Engineer: The target is a DUF5666 domain-containing protein from candidate-phyla bacteria: MTLATVPAQAAAVSLLLPQTRTGTVQSVRPVDIHGDRYLDLAVSLDDPGSAPVVGRVGAMECPPDLKPGDRVSLRFTMGVITSVSRA

The starting binder is a nanobody: QVQLQESGGGLVQPGGSLRLSCAASGFTFDDDYMYWVRQAPEKGLEWVSTINYDGEDTYYKDSVKGRFTVSRDNAKNTLYLQMNSLKPEDAAQYYCAKNLSKNWYYGIELLSRGQGTQVTVSS

Co-folded model of the target and the binder:
């Protein structure tokens, strides 16, 4: 299945399938939940016309000092961002 | 459970304006990103706009930038879309929507959305 092929009807790209996508960080908000550190991320994927993907990712699953404008590679499993690396 | 009710659609001439509203209940509204999506007849769902949980970050499909403004009033659990300079290609059923989980993104067709409100643009 190709993830780059979306009908002109603006059908959403299915991120439920295991995949890696690249994009640009739009926002990073640190969150602490009972001592566990997370980042709330919004990332604009390189595909034009797509909504920014949003997710809460463990801080240890992300590069240090992630900030808006950074280029990233996102790993998705079951629609969840499971890791973030610099692209 | 989650309830989203859109309103404010109608018939407008090209160049006109409409303001859509979405009343939300059944979840913690100020914790979620909110979305506007639309669907024209015999077309798939199309993303229009996204706003983060406190309203400080907004994102738009390129074709509506500068014409549409998304906003939210978290005290009223309400999402808005101000649509100016409407064009025939903007005619569609408009839905407000949210992710199934704030930690997950399932794609546009898997968002939880309301019944929609019809926008018709004709001269």
């Amino acid at each position: 299945m190709t993830l780059a092929t979306v009908p002109a009807q603006a059908a959403a790209v299915s991120l439920l399938l295991p995949q890696t996508r690249t994009g640009t960080v739009q926002s990073v908000r640190p969150v602490d939940i009972h001592g566990d550190r997370y980042l709330d991320l919004a990332v604009s994927l390189d595909d034009p016309g797509s909504a920014p993907v949003v997710g809460r990712v463990g801080a240890m699953e992300c590069p240090p000092d992630l900030k808006p404008g950074d280029r990233v590679s996102l790993r998705f499993t079951m629609g969840v961002i499971t890791s973030v690396s610099r692209a | 459970q989650v309830q989203l009710q859109e309103s404010g659609g109608g018939l407008v001439q090209p160049g006109g304006s409409l303001r859509l509203s979405c009343a939300a209940s059944g979840f913690t509204f100020d914790d979620d990103y909110m979305y506007w999506v639309r669907q024209a007849p015999e077309k798939g769902l199309e993303w229009v706009s996204t706003i983060n949980y406190d309203g400080e970050d907004t994102y738009y499909k390129d074709s509506v930038k500068g014409r549409f403004t998304v906003s939210r009033d978290n005290a009223k659990n309400t999402l808005y879309l101000q649509m100016n300079s409407l064009k025939p290609e903007d005619a569609a059923q408009y839905y407000c929507a949210k992710n199934l989980s704030k930690n997950w993104y399932y794609g546009i067709e898997l968002l939880s959305r309301g019944q929609g409100t019809q926008v018709t643009v004709s001269s």

Where do they meet?

Analyst: Mostly along the target's strands, with a helix alongside. Numbering each chain sequentially, binder Tyr33 in CDR1 rests on target Val54, while Asp54 and Glu56 in CDR2 form salt bridges with target Arg29. CDR3 covers hydrophobic target residues including Leu15, Leu16, Val53 and Val80. All structures and outcomes here come from computation, not experiment.

Engineer: Describe the change in predicted affinity from N52S/N103G/I108V.

Analyst: Predicted affinity falls, so the start remains the working design. Binder Asn52 only grazes target Arg29, as Asn103 does target Gly55 and Arg56, and Ile108 target Ala12. The variant cannot be placed reliably, and such faint contacts don't explain the loss.

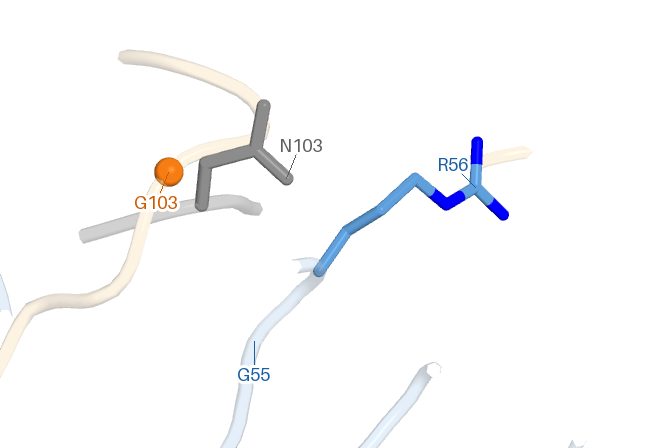
N103G is shown near target Gly55 and Arg56, with the old side chain gray, the new residue orange and target residues blue. Only one of the repeated predictions is pictured each time, with dashes for its possible hydrogen bonds; the text counts only contacts that most of the models share.

Engineer: Does D54W/Y59Q/N103H/Y105V improve recognition of the target?

Analyst: No, predicted recognition worsens, and the mutations are dropped. The binder gives up Asp54's charge opposite target Arg29, Tyr59's ring against target Gln26 and Pro52, and Tyr105's against target Leu15 and Val53. Any of these could matter, but there is no dependable model of the new contacts.

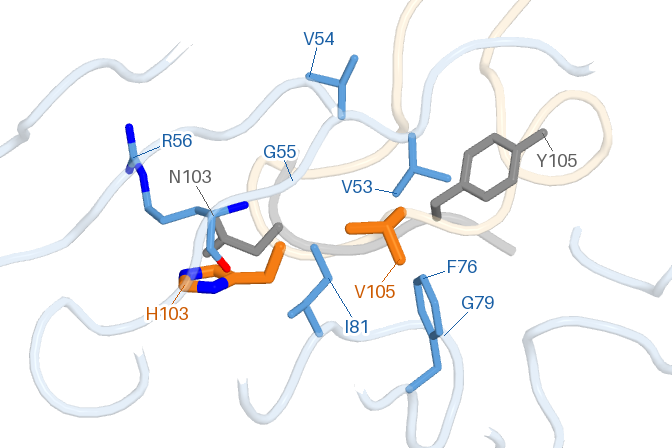
Y105V and N103H are shown with target Val53, Arg56 and Phe76.

Engineer: If the working design acquires Y33V/G107F/I108W, which way would binding move?

Analyst: Sharply upward, the predictions say, making this the working design. Binder Val33 keeps the contact with target Val54, Trp108 meets target Ala8, and Phe107 finds no steady partner. The binder shifts, bringing its Thr50 onto target Val54 and its Tyr53 against target Asp40 and Gly55, though its Glu56 loses the salt bridge. A smaller residue at 33 may permit closer seating, but this design doesn't separate the mutations.

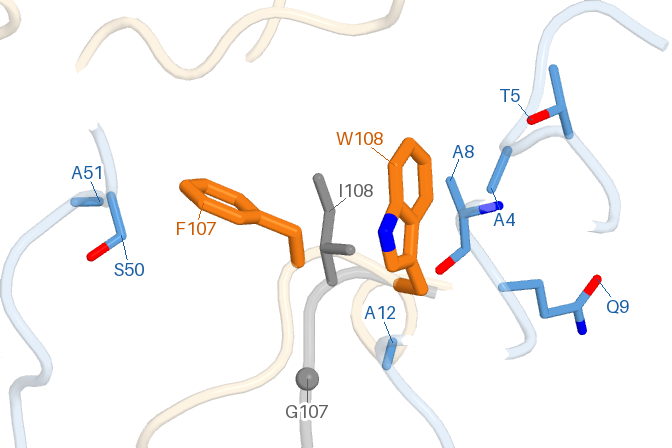
I108W and G107F are shown with target Ala8, Gln9 and Ala12.

Engineer: In which direction does V33Y/W104M push binding?

Analyst: Steeply downward in the prediction, so the pair is set aside. Binder Val33 sits on target Val54, and Trp104 lies among target Leu41, Val53, Val57 and Ile81. With both changed, no trustworthy arrangement emerges, and either mutation could be responsible.

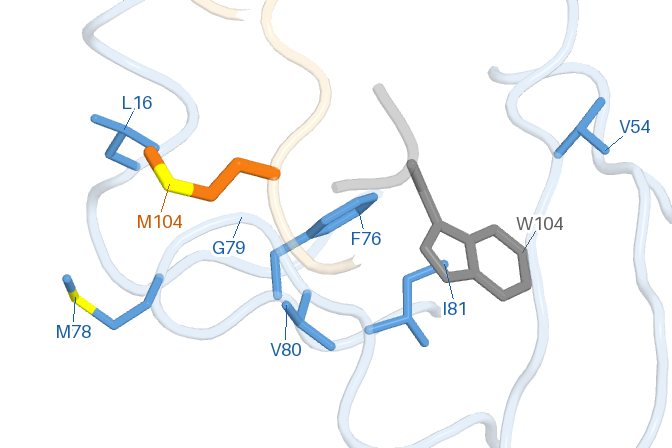
W104M is overlaid on the earlier design's pose, near target Phe76, Val80 and Ile81.

Engineer: Is the binder worse after V33Y alone?

Analyst: Yes, it is predicted to bind far worse, so Val33 stays. Tyrosine still touches target Val54, but the binder moves: its Thr50 leaves that valine, and its Tyr53 loses target Gly55 and a hydrogen bond to the target's Arg56 backbone. Regaining binder Glu56's salt bridge doesn't compensate. The bulky ring probably keeps CDR2 from settling onto the strand.

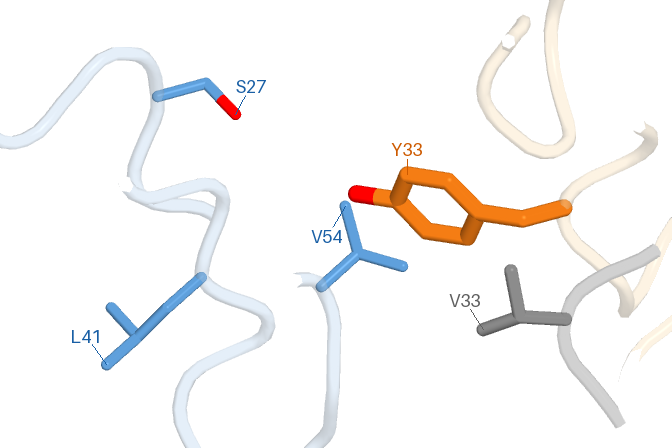
V33Y is shown with target Ser27, Leu41 and Val54.

Engineer: What happens to predicted affinity with N103M/F107H?

Analyst: Predicted affinity rises, and both mutations are kept. Binder Met103 lies against target Gly79, as the asparagine does, while His107 reaches target Ala12 where phenylalanine has no stable contact. That added contact may help, though methionine's greater hydrophobicity could also contribute.

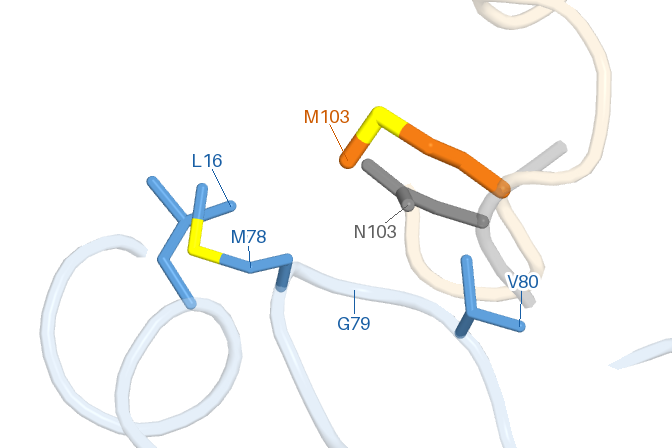
N103M is shown with target Met78, Gly79 and Val80.

Engineer: Does W104M by itself confer better recognition?

Analyst: Yes, modelled recognition improves, and Met104 joins the working design. It touches target Gly55, Val80 and Ile81, a narrower patch than tryptophan covers, and preserves the backbone hydrogen bond with target Gly79. Binder Glu109 gains target Ala12, while binder Tyr53 stops packing against target Asp40. A flexible hydrophobic chain may fit more easily here, and the earlier paired loss probably reflects V33Y.

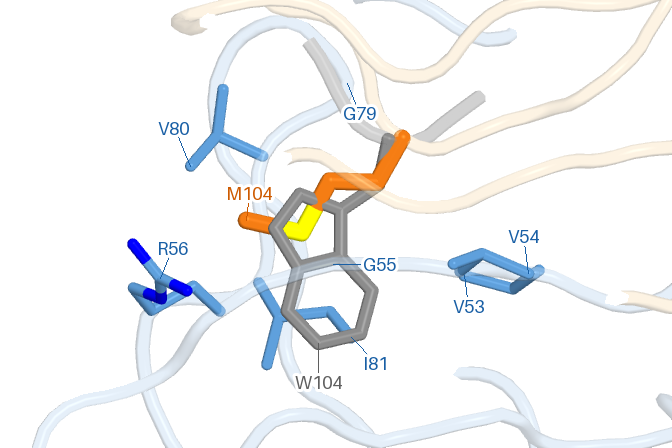
W104M is shown with target Gly55, Gly79, Val80 and Ile81.

Engineer: Suppose it acquires D32Y/L100P/Y105T/H107G. Where would binding go?

Analyst: Upward, by prediction, and all four carry forward. Binder Tyr105 contacts target Leu15, Arg21, Leu45 and Phe76, whereas Thr105 rests on target Gly79 and Val80. Binder Gly107 just brushes target Leu15, and positions 32 and 100 make no lasting contact before or after.

The binder resettles, with its Met103 gaining target Tyr38 and Arg56, and its Asp54 and Asp57 no longer close to the like-charged target Asp40. Its Tyr106 now occupies the patch Tyr105 vacates. A reshaped loop and less repulsion are plausible reasons, but no single mutation can be credited.

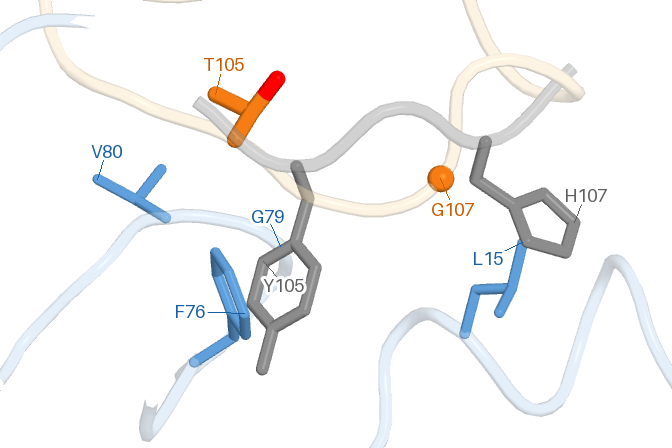
Y105T and H107G are shown near target Leu15, Phe76 and Val80, with the old binder overlaid on the new pose.

Engineer: Which way does K102P/M104G/L110G push binding?

Analyst: Far downward, as computed, so the working design stands. Its Met104 now nestles among target Leu41, Val53, Val57, Phe76 and Ile81, with backbone hydrogen bonds to target Arg56 and Ile81. Glycine there only skims the surface. Binder Gly110 loses leucine's hold on the target helix, and Pro102 loses a faint touch on target Arg56. Lost hydrophobic packing is a likely cause, perhaps with altered loop shape.

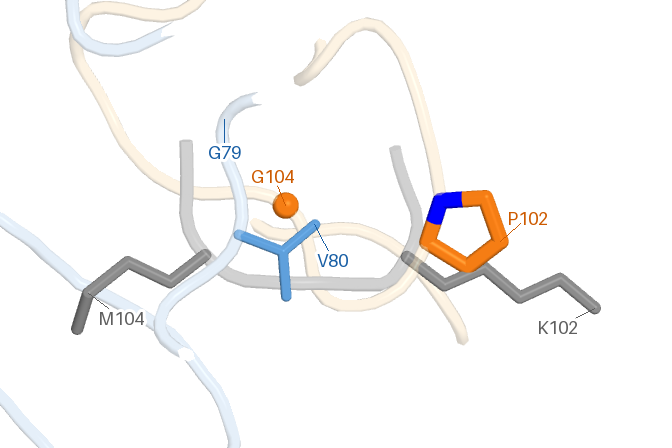
M104G and K102P are shown near target Gly79 and Val80, with the old binder overlaid on the new pose.

Engineer: Is it a worse binder after L110F?

Analyst: No, it is expected to bind about the same, and Leu110 is retained. The leucine lies against target Ala12, Leu15 and Leu16, while phenylalanine makes no consistent contact. Binder Tyr106 also loses target Val53, and binder Glu109 loses target Leu15. This suggests that these helix contacts contribute little.

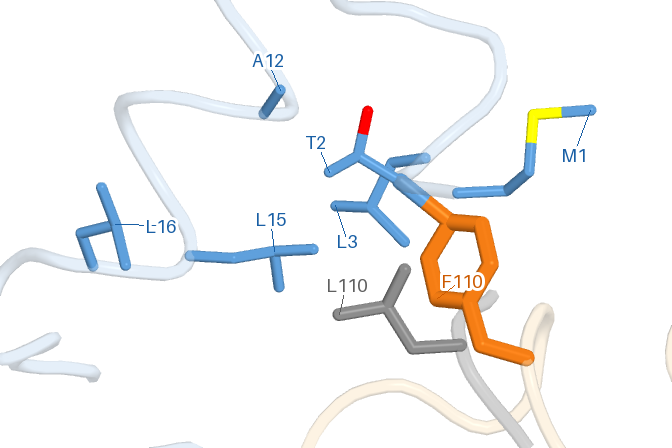
L110F is shown with target Ala12, Leu15 and Leu16.

Engineer: Describe how predicted affinity responds to Y53R/M104I/Y106D.

Analyst: Predicted affinity falls heavily, and none is adopted. Binder Tyr53 normally lies along target Asp40, Gly55 and Arg56, while Tyr106 covers target Leu15, Leu45 and Phe76 and hydrogen-bonds to target Arg21. The variant has no credible placement. Aspartate probably suits that largely hydrophobic patch poorly, and branched isoleucine may not fit where binder Met104 does.

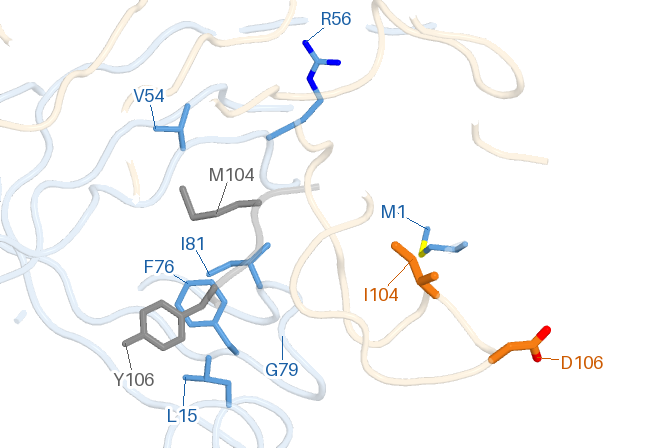
M104I and Y106D are overlaid on the earlier design's pose, near target Leu15, Phe76 and Ile81.

Engineer: Does T50Q/S112Q improve recognition?

Analyst: No, computed recognition is much worse, so both are discarded. Binder Thr50 presses on target Val54, whereas Ser112 scarcely reaches target Leu3 and Ala4. A longer side chain at 50 might crowd that valine, but the new geometry is uncertain and neither mutation is isolated.

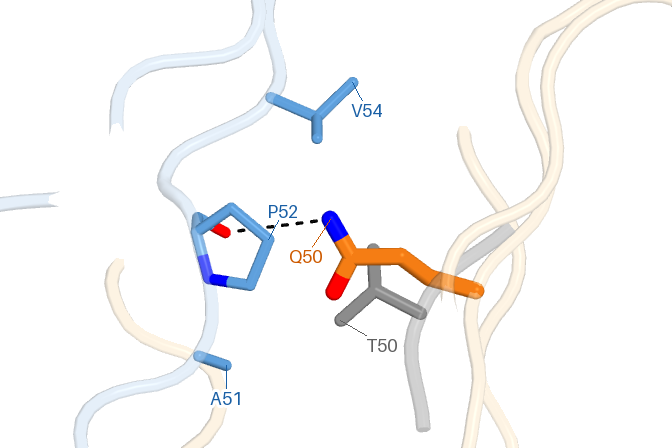
T50Q is shown with target Ala51, Pro52 and Val54.

Engineer: Were the working design to take Y53N/E56Q/D57R/E109R, how would binding move?

Analyst: Strongly downward, the predictions suggest, so nothing changes. Binder Glu56 touches target Arg29 and binder Asp57 forms a salt bridge with it, so arginine at 57 could turn attraction into repulsion. The binder also loses Tyr53's ring and alters Glu109, which touches target Leu15. Without a reliable complex, these effects can't be untangled.

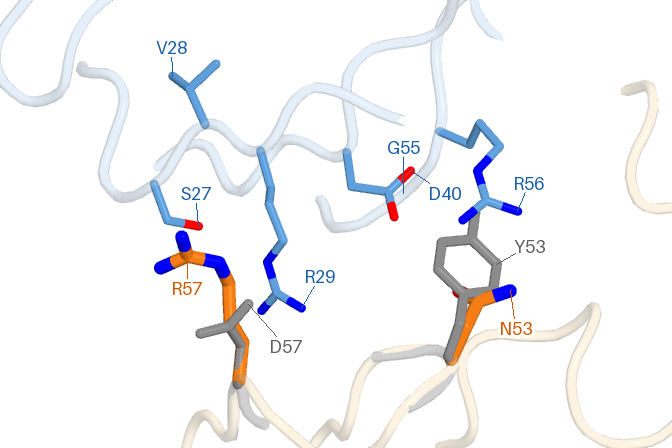
Y53N and D57R are overlaid on the earlier design's pose, near target Arg29, Asp40 and Arg56.

Engineer: In which direction does V33Y/M104G send binding?

Analyst: Downward by a wide predicted margin, and neither is kept. Binder Tyr33 touches target Val54 and Gly55, but the binder shifts and its Tyr53 again loses target Gly55 and the bond to the Arg56 backbone. Binder Gly104 makes only glancing contacts in place of methionine's packing. Since V33Y is damaging alone in an earlier design, glycine's share is unclear.

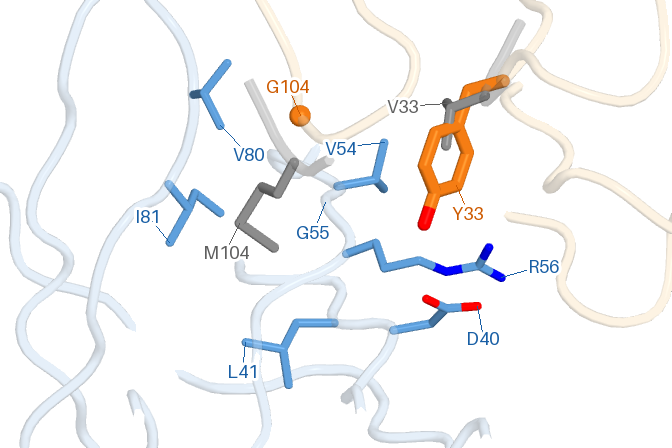
M104G and V33Y are shown with target Val54, Gly55 and Arg56.

Engineer: Is the binder worse with Y53Q/M104W/E109L/L110W?

Analyst: Yes, modelled binding is far weaker, and the working design holds. No convincing complex forms. Glutamine removes binder Tyr53's flat ring from target Gly55, and positions 109 and 110 change beside the target helix. Tryptophan at binder 104 is tolerated earlier, though less favored than methionine, so it may not explain the whole drop.

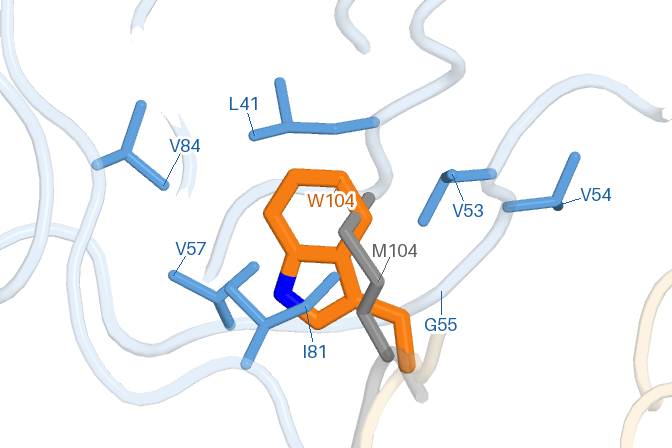
M104W is shown with target Leu41, Val53, Val57 and Ile81.

Engineer: How does predicted affinity change with D54Y/M104D/Y106F/E109I?

Analyst: Predicted affinity drops steeply, so these are left out. Binder Tyr54 loses the salt bridge to target Arg29, Asp104 merely grazes target Val80, and Ile109 hardly reaches target Gln9. Binder Phe106 keeps target Val53 and Phe76 but loses the hydrogen bonds to target Arg21 and Gly79. Placing a charge at methionine's hydrophobic site is probably costly, although the other losses may matter too.

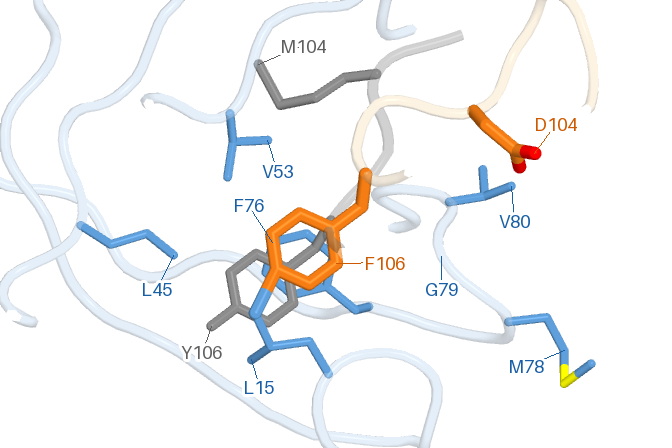
Y106F and M104D are shown with target Val53, Phe76 and Val80.

Engineer: Which design comes out best overall?

Analyst: The one carrying D32Y/Y33V/L100P/N103M/W104M/Y105T/I108W, with position 107 back at glycine. It has a confidently modelled interface and is predicted to bind far better than the start.

Its sequence is: QVQLQESGGGLVQPGGSLRLSCAASGFTFDDYVMYWVRQAPEKGLEWVSTINYDGEDTYYKDSVKGRFTVSRDNAKNTLYLQMNSLKPEDAAQYYCAKNPSKMMTYGWELLSRGQGTQVTVSS

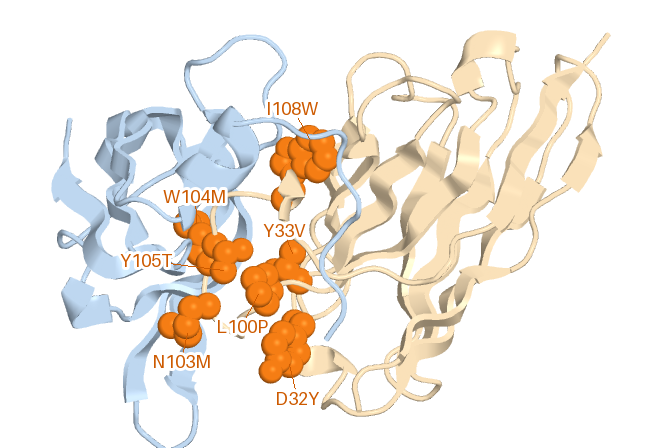
The whole final complex shows the target in pale blue and the binder in pale orange, with side chains that differ from the start as orange spheres.

Engineer: What does this target want from a binder?

Analyst: The predictions favor compact side chains over target Val54, with valine at binder 33 and probably threonine at 50. They also favor flexible, hydrophobic methionine at binder 104, reaching toward target Leu41, Val57 and Ile81 while its backbone pairs with the target's strands. Positions 33 and 104 have the firmest support, because single mutations isolate them.

Grouped mutations suggest keeping binder Tyr53 along target Gly55 and Arg56, binder Tyr106 by target Phe76 and Arg21, and acidic residues at binder 54 and 57 facing target Arg29. Binder 110 appears more forgiving. The predictions argue against tyrosine at binder 33 and, more tentatively, against glycine or aspartate at 104, losing the rings at 53 and 106, and positive charge opposite target Arg29.